Side-chain swaps in a minibinder against PtsN

The target was the PTS IIA-like nitrogen-regulatory protein PtsN from Thermosulfurimonas: MRIRPLIAEKCVLEEIKVSDKWQVLKDLSLFLAEETGLKPEKIEAALVEREKMGSTAMGEGVALPHARLPLLSRIYIGAARILKGIDFEAPDGQPVKIIFTVLAPERETSAYLRCLSNLARMLREKAFREAILSARDKKEILEVIVHFDREF

The starting binder had 71 residues: GGFADFLKEVFELTDDEIRNFVEFVFPHNPSEKFKELPNPGLAGEYFENFARAFAWTEEDRRLFEEWRRRQ

Backbone model:
Amino acid sequence: MRIRPLIAEKCVLEEIKVSDKWQVLKDLSLFLAEETGLKPEKIEAALVEREKMGSTAMGEGVALPHARLPLLSRIYIGAARILKGIDFEAPDGQPVKIIFTVLAPERETSAYLRCLSNLARMLREKAFREAILSARDKKEILEVIVHFDREF
Amino acid sequence: GGFADFLKEVFELTDDEIRNFVEFVFPHNPSEKFKELPNPGLAGEYFENFARAFAWTEEDRRLFEEWRRRQ
């Protein structure tokens, strides 16, 4: 499984200028709503509900917010870069600068788990994180994602 | 069967895919936690621990309960 086909270009935010993680989730929900056709409030509520169960930050400047939504028919991925970093309650205390968000249907749990596993593996690669942070714009971010995307 | 067996048998995950999740869910001591996943006595505890990471649905919980009864 590859993640590239699941990434909507409109949902790749090359720079977010926000002050906290709740606003980041709200901004991502607005863009994912346009792509999914769902109400942004429903997406935000699901992401916030999951985040309140424990931070989705992985350490090393990365977070992987995710949620299940009953009206989805497939997986959608969004991404955001925050060059200044924000507090995401990361386990290593580092600010988060790279966010990948996964919205999945309530069915097909195997595909959902494989998607999360693949993203987690990519995000733990230092070369991937450095390439995302040094990209000049959205087009280069997408090219970095394609370059590191590998089938399982 | 332990929680690792649940993931493999019900969702067909590989050991590598499970290892990536253990590193995500338990960033401070992943090797120790990975060794515990096969333990049948901890299956329920790990199912709930991974609820925070996986956002289990009612169907996922039903599948776990059915799988557990067959153990």

The site centered on a target helix bearing hydrophobic Leu113 and Leu116 among polar Thr109, Ser110, Arg114, Ser117 and Arg124. Nearby on the target lay Met58, Leu64, His66 and Arg68. All structures and binding effects here came from computation, not experiment. Each mutant was made from the running best, initially the starting binder, and compared with it.

On the matter of E23H, predicted binding suffered. Glu23, in the binder's second helix, had formed a salt bridge with target Arg124. Histidine lay against target Met58 and Pro91 instead, and binder Glu17 also lost its salt bridge to target Arg114. The new packing apparently did not repay these losses.

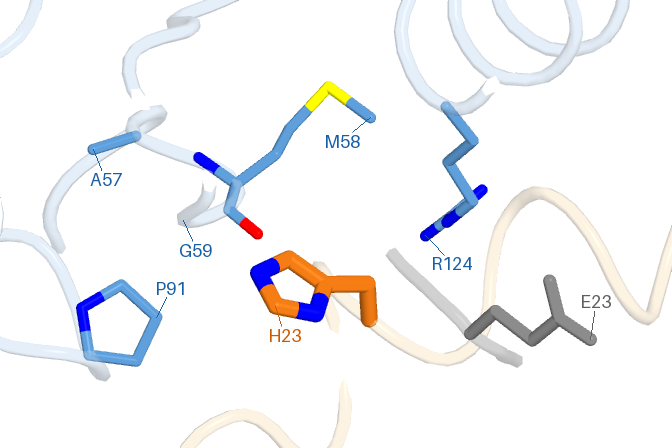
E23H near target Met58, Pro91 and Arg124, with the old side chain gray, the new one orange and target residues blue. In every panel, a dashed line is a polar contact in that particular model; the text goes by what most predictions agree on, which may be fewer bonds.

The computed effect of F11K was severely detrimental. Phe11, in the binder's first helix, had covered target Thr109, Ser110 and Leu113. The lysine mutant could not be placed reliably, and a charged side chain was probably a poor substitute for a ring beside leucine.

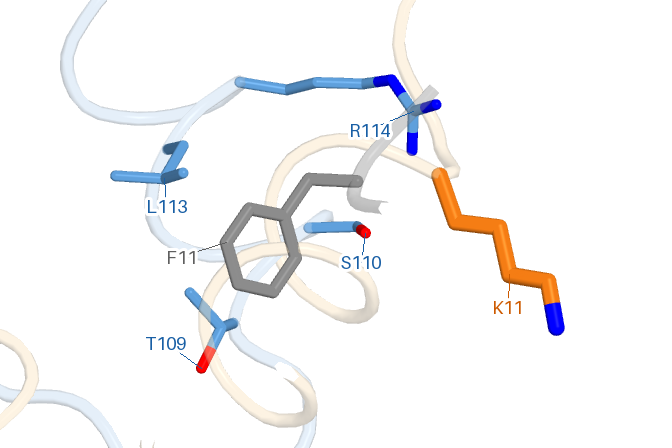
F11K laid onto the earlier design's pose, near target Thr109, Ser110 and Leu113.

The F54Y mutant was predicted to bind less well than the running best. In the binder's fourth helix, tyrosine kept the backbone hydrogen bond to target Tyr112 and the contact with Leu113, while adding His66 and Leu116. These contacts did not explain the decline, though burying a hydroxyl may have been costly.

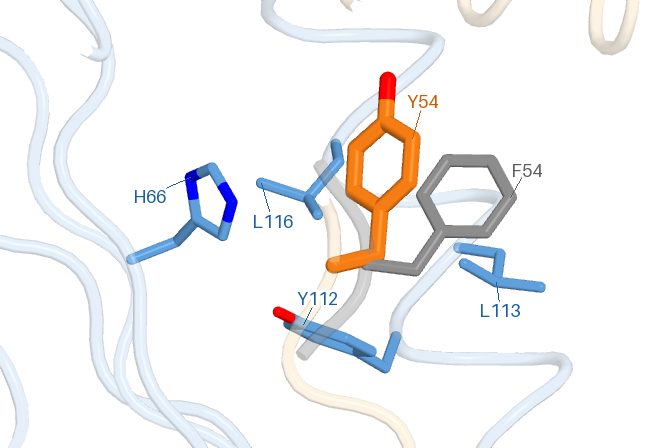
F54Y beside target His66, Tyr112, Leu113 and Leu116.

The expected effect of F21G was much weaker binding. Phe21, in the binder's second helix, had rested on target Leu113, Leu116 and Ser117, whereas glycine only grazed Ser117. Removing the ring probably uncovered the hydrophobic patch, and glycine may also have loosened the helix.

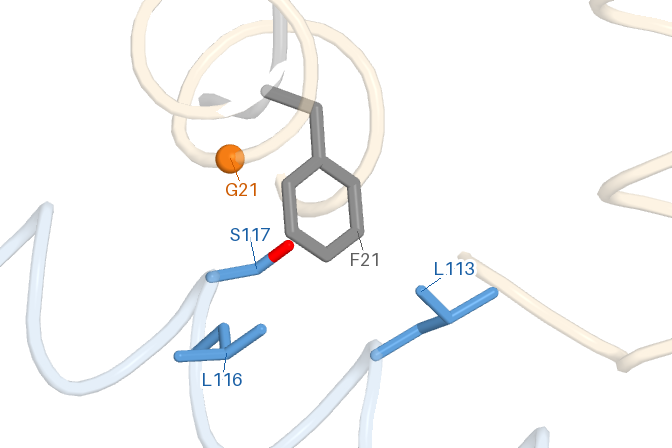
F21G opposite target Leu113, Leu116 and Ser117.

With W56F, modelled binding improved. Trp56, in a binder loop, had touched target Thr109 and Leu113, and phenylalanine kept only Leu113. The smaller ring may have fitted more comfortably, though the contacts alone did not show why. This mutant became the running best.

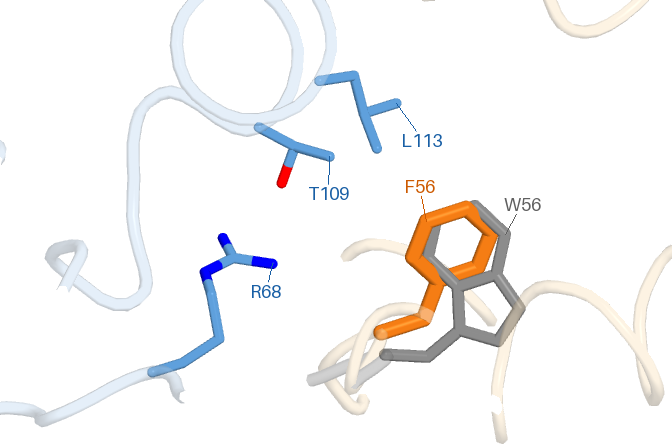
W56F near target Arg68, Thr109 and Leu113.

The effect of A53Y on predicted binding was neutral. Ala53, in the binder's fourth helix, made backbone hydrogen bonds to target Arg50 and His66. Tyrosine preserved them and leaned against both residues to no evident benefit, so alanine stayed.

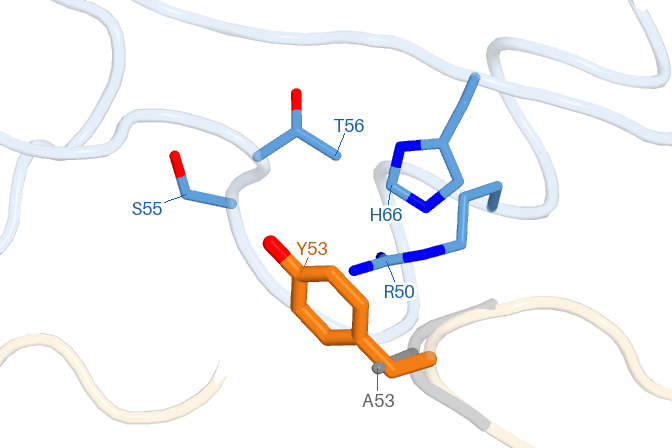
A53Y beside target Arg50 and His66.

The mutant combining N20T and F56L was expected to bind about as well as the running best. In the binder's second helix, threonine still touched target Ser117 but lacked asparagine's hydrogen bond to it. Binder Leu56 left target Leu113 and merely brushed Arg68 and Thr109. The pair was tolerated, but neither swap was kept.

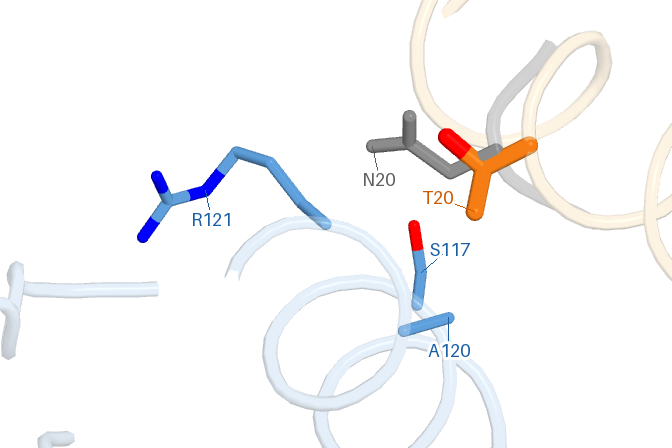
N20T near target Ser117, Ala120 and Arg121.

The predicted result of F56Y was far weaker binding. Tyrosine reached target Thr109 as well as Leu113, while binder Glu23 and Arg52 lost packing against target Arg124 and Met53, respectively. Like tryptophan, tyrosine is larger than phenylalanine and carries a polar group, which may have suited this spot poorly.

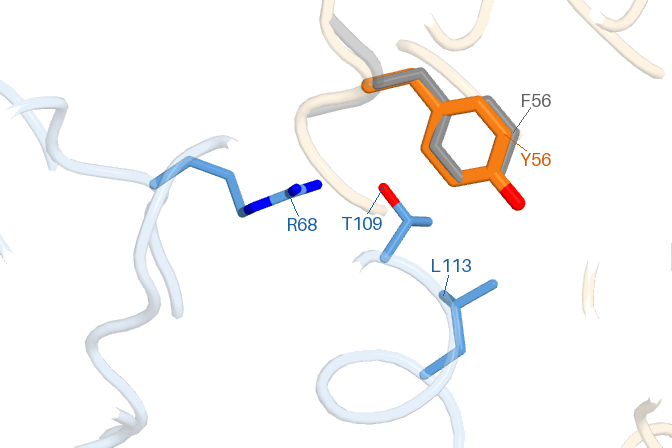
F56Y near target Arg68, Thr109 and Leu113.

As for F24D, computed binding suffered. Phe24, in the binder's second helix, had nestled against target Met58, Leu64 and His66. Aspartate traded these for a salt bridge with target Arg124, apparently a poor exchange for hydrophobic burial.

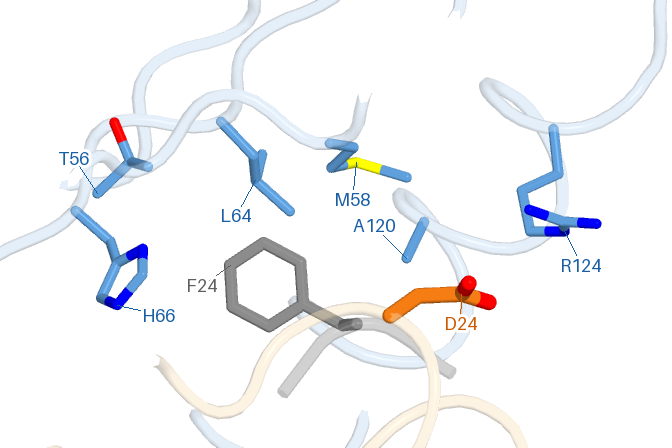
F24D among target Met58, Leu64, His66 and Arg124.

The predicted effect of E23H, now alongside binder Phe56, was favorable. Histidine again gave up the salt bridge to target Arg124 and touched Pro91, but this time it hydrogen-bonded to the backbone of target Ala57. Binder Phe24 also gained a backbone hydrogen bond to target Arg50. Only W56F distinguished the two backgrounds, suggesting that it changed how the binder could settle. E23H was carried forward.

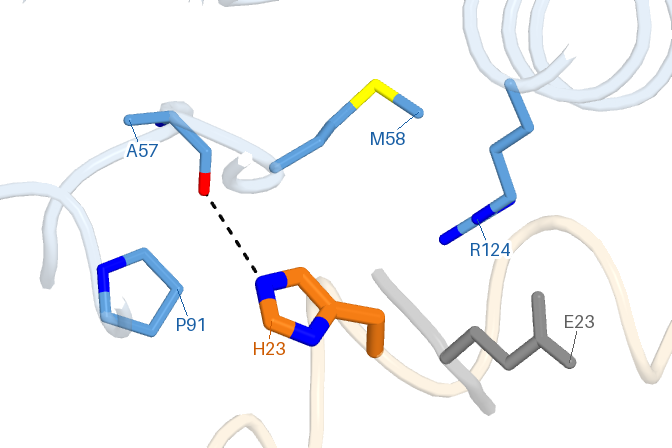
E23H with the old binder laid onto the new pose, near target Ala57, Pro91 and Arg124.

The mutant carrying L13Y and A53W was modelled as binding far less well than the running best. Tyr13, in a binder loop, kept leucine's contacts with target Leu113 and Arg114 and added a hydrogen bond to the latter's backbone. Binder Trp53 pressed against target His66, while the bonds recently gained by binder His23 and Phe24 disappeared. Added bulk may have shifted the interface, but neither swap could be blamed alone.

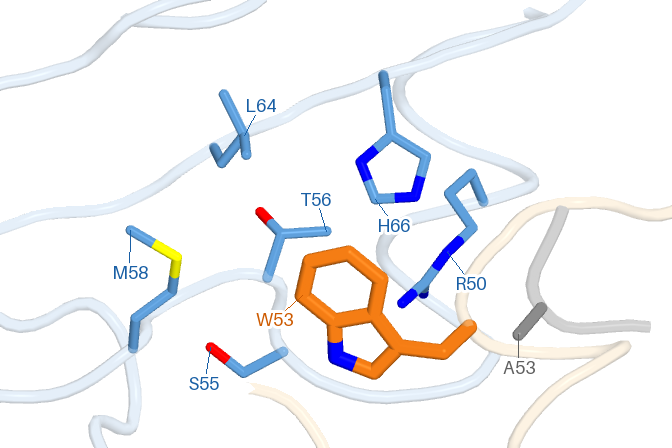
A53W near target Arg50, Met58, Leu64 and His66.

E12W was expected to make binding neither stronger nor weaker. At this binder loop position, both glutamate and tryptophan scarcely reached target Arg114, so the large ring probably had little to grip. Glutamate stayed.

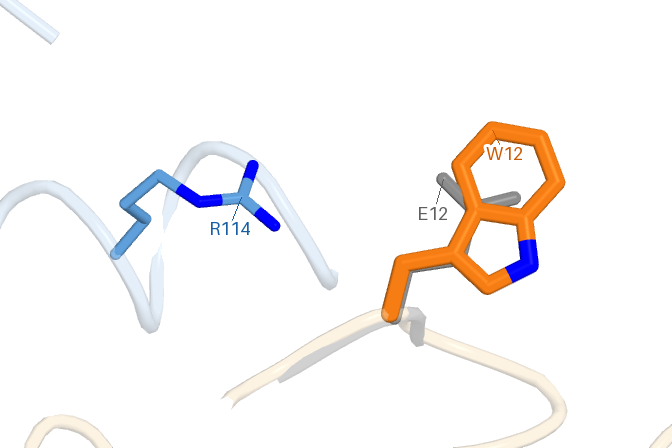
E12W near target Arg114.

On the matter of D60A, predicted binding suffered badly. Asp60, in the binder's fifth helix, had formed a salt bridge with target Arg68 and a hydrogen bond with Thr109. Alanine made no lasting contact, and losing those polar links was the likely cost.

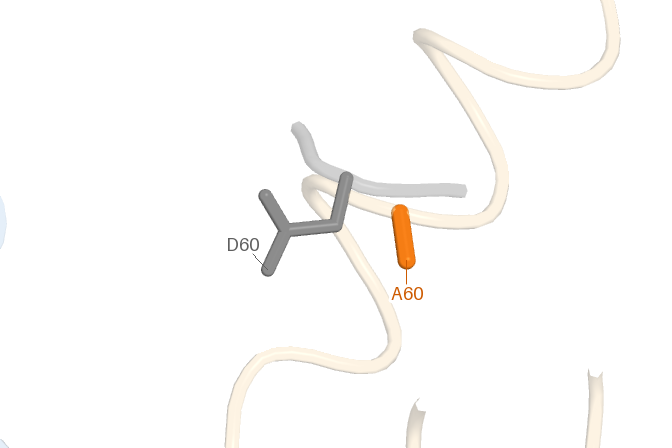
D60A with the old binder laid onto the new pose and no target residue close enough to draw.

The joint effect of F21L and D60T on computed binding was favorable. Binder Leu21 touched target Leu113 and Ser117 and regained Leu116, which Phe21 no longer reached. Binder Thr60 lost the salt bridge and only skimmed target Thr109. Elsewhere, binder Asn20, His23 and Pro27 gained packing on target Arg121, Arg124 and Pro91, respectively, although His23 lost its bond to target Ala57. Better seating of the second helix may have outweighed the losses, but neither swap was tested alone. Both entered the running best.

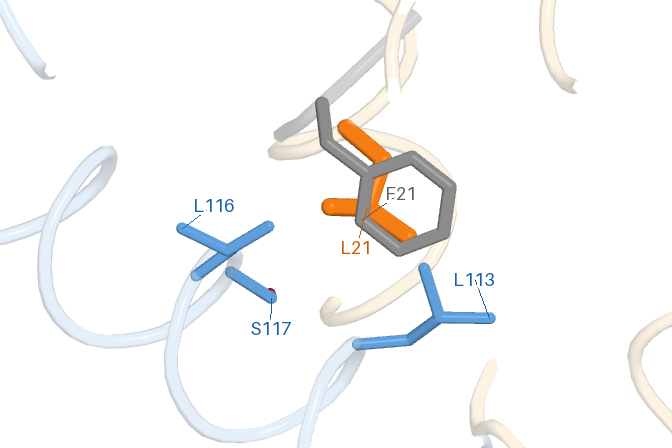
F21L opposite target Leu113, Leu116 and Ser117.

The F54H mutant was predicted to bind much less well than the running best. Histidine retained the backbone bond to target Tyr112 and the contact with Leu113 but lost Leu116. As with tyrosine, a more polar ring seemed ill suited to these leucines.

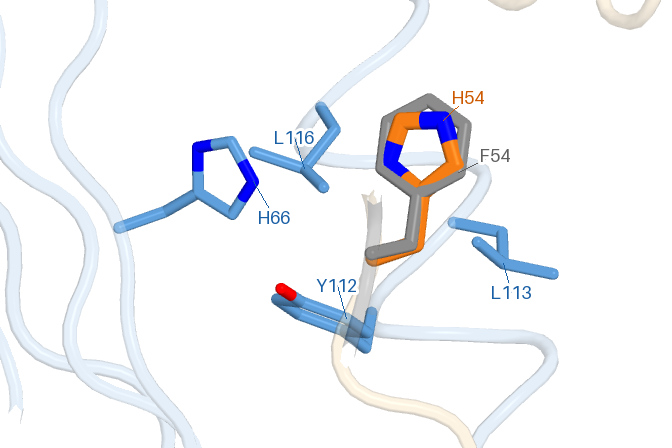
F54H beside target His66, Tyr112, Leu113 and Leu116.

H23N left expected binding about the same. Asparagine rested against target Arg124 as histidine had, suggesting that this contact did not need a ring. Histidine was retained.

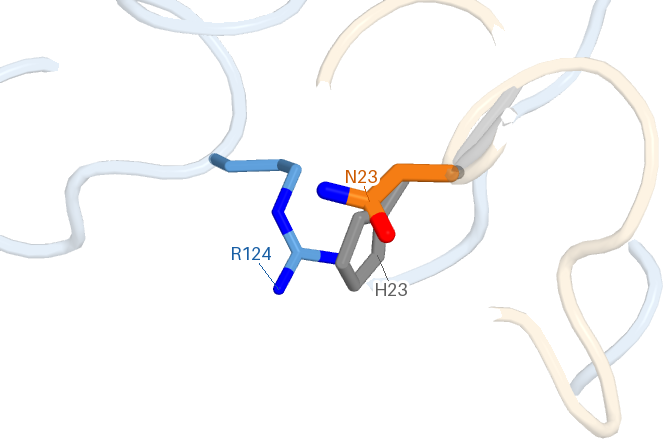
H23N beside target Arg124.

With F11N and H23W together, modelled binding suffered greatly. Binder Asn11 kept the backbone bonds and added a hydrogen bond to target Ser110, but no longer covered Thr109 or Leu113. Binder Trp23 reached target Met58 as well as Arg124. The earlier F11K result made the loss of Phe11 a plausible cause, though tryptophan could have contributed.

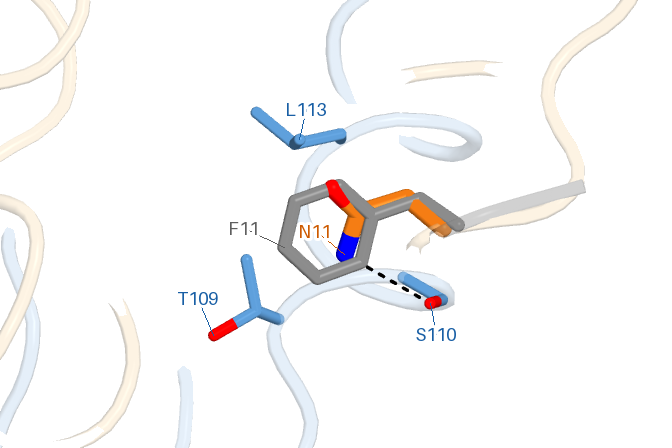
F11N near target Thr109, Ser110 and Leu113.

The predicted effect of R52V was detrimental. Arg52, in the binder's fourth helix, had lain against target Met53 and hydrogen-bonded to its backbone. Valine kept only the packing, and binder Phe54 lost its backbone bond to target Tyr112. The missing hydrogen bonds probably accounted for the decline.

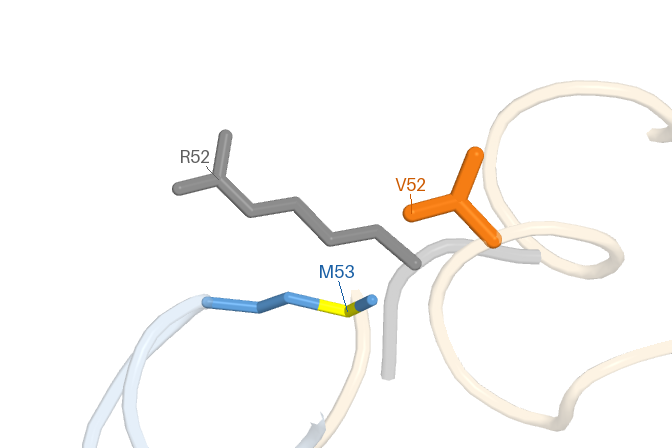
R52V beside target Met53.

The K35A mutant was computed to bind about as well as the running best. Neither side chain at this position in the binder's third helix made a persistent target contact, which presumably explained the indifference. Lysine stayed.

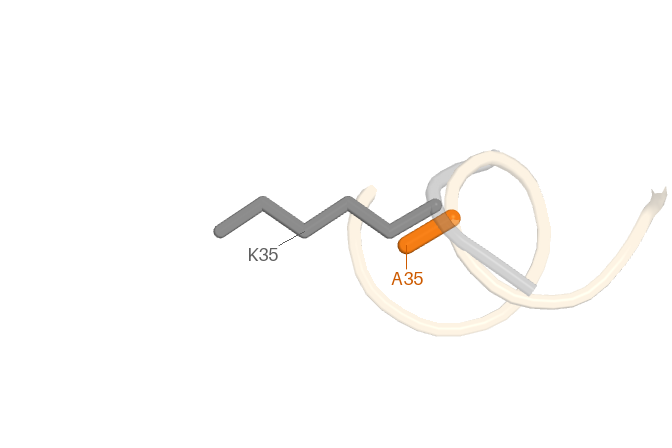
K35A, with no target residue close enough to draw.

The best design overall carried F21L, E23H, W56F and D60T, and was predicted to bind far better than the start: GGFADFLKEVFELTDDEIRNLVHFVFPHNPSEKFKELPNPGLAGEYFENFARAFAFTEETRRLFEEWRRRQ

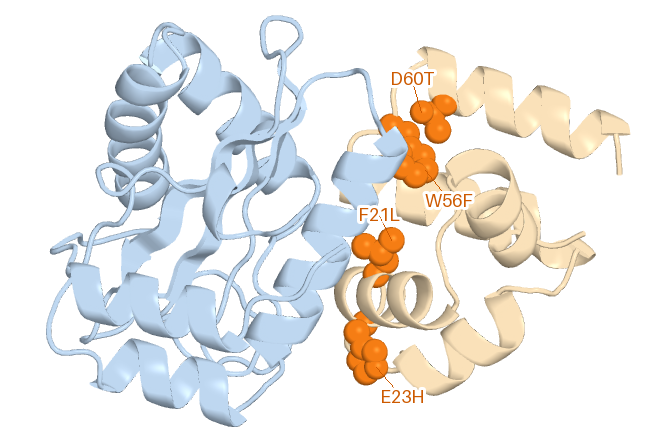
The final complex, with the target pale blue, the binder pale orange and the side chains that differ from the start as orange spheres.

The predictions favored a binder that covered target Leu113 and Leu116 with nonpolar side chains, supplied by Phe11, Leu13, Leu21, Phe54 and Phe56, while binder Phe24 covered target Met58, Leu64 and His66. They disfavored charge at binder positions 11 and 24, glycine at 21, and rings bearing polar groups at 54 and 56. Extra bulk at 12 or 53 brought no gain.

Around that core, the predictions favored binder Arg52, with its hydrogen bond to the target backbone. Other polar positions on the binder depended on context. Histidine at 23 helped once Phe56 was present, and asparagine later served about as well. At 60, alanine was a swap to avoid, yet the salt bridge could be given up when threonine arrived together with Leu21.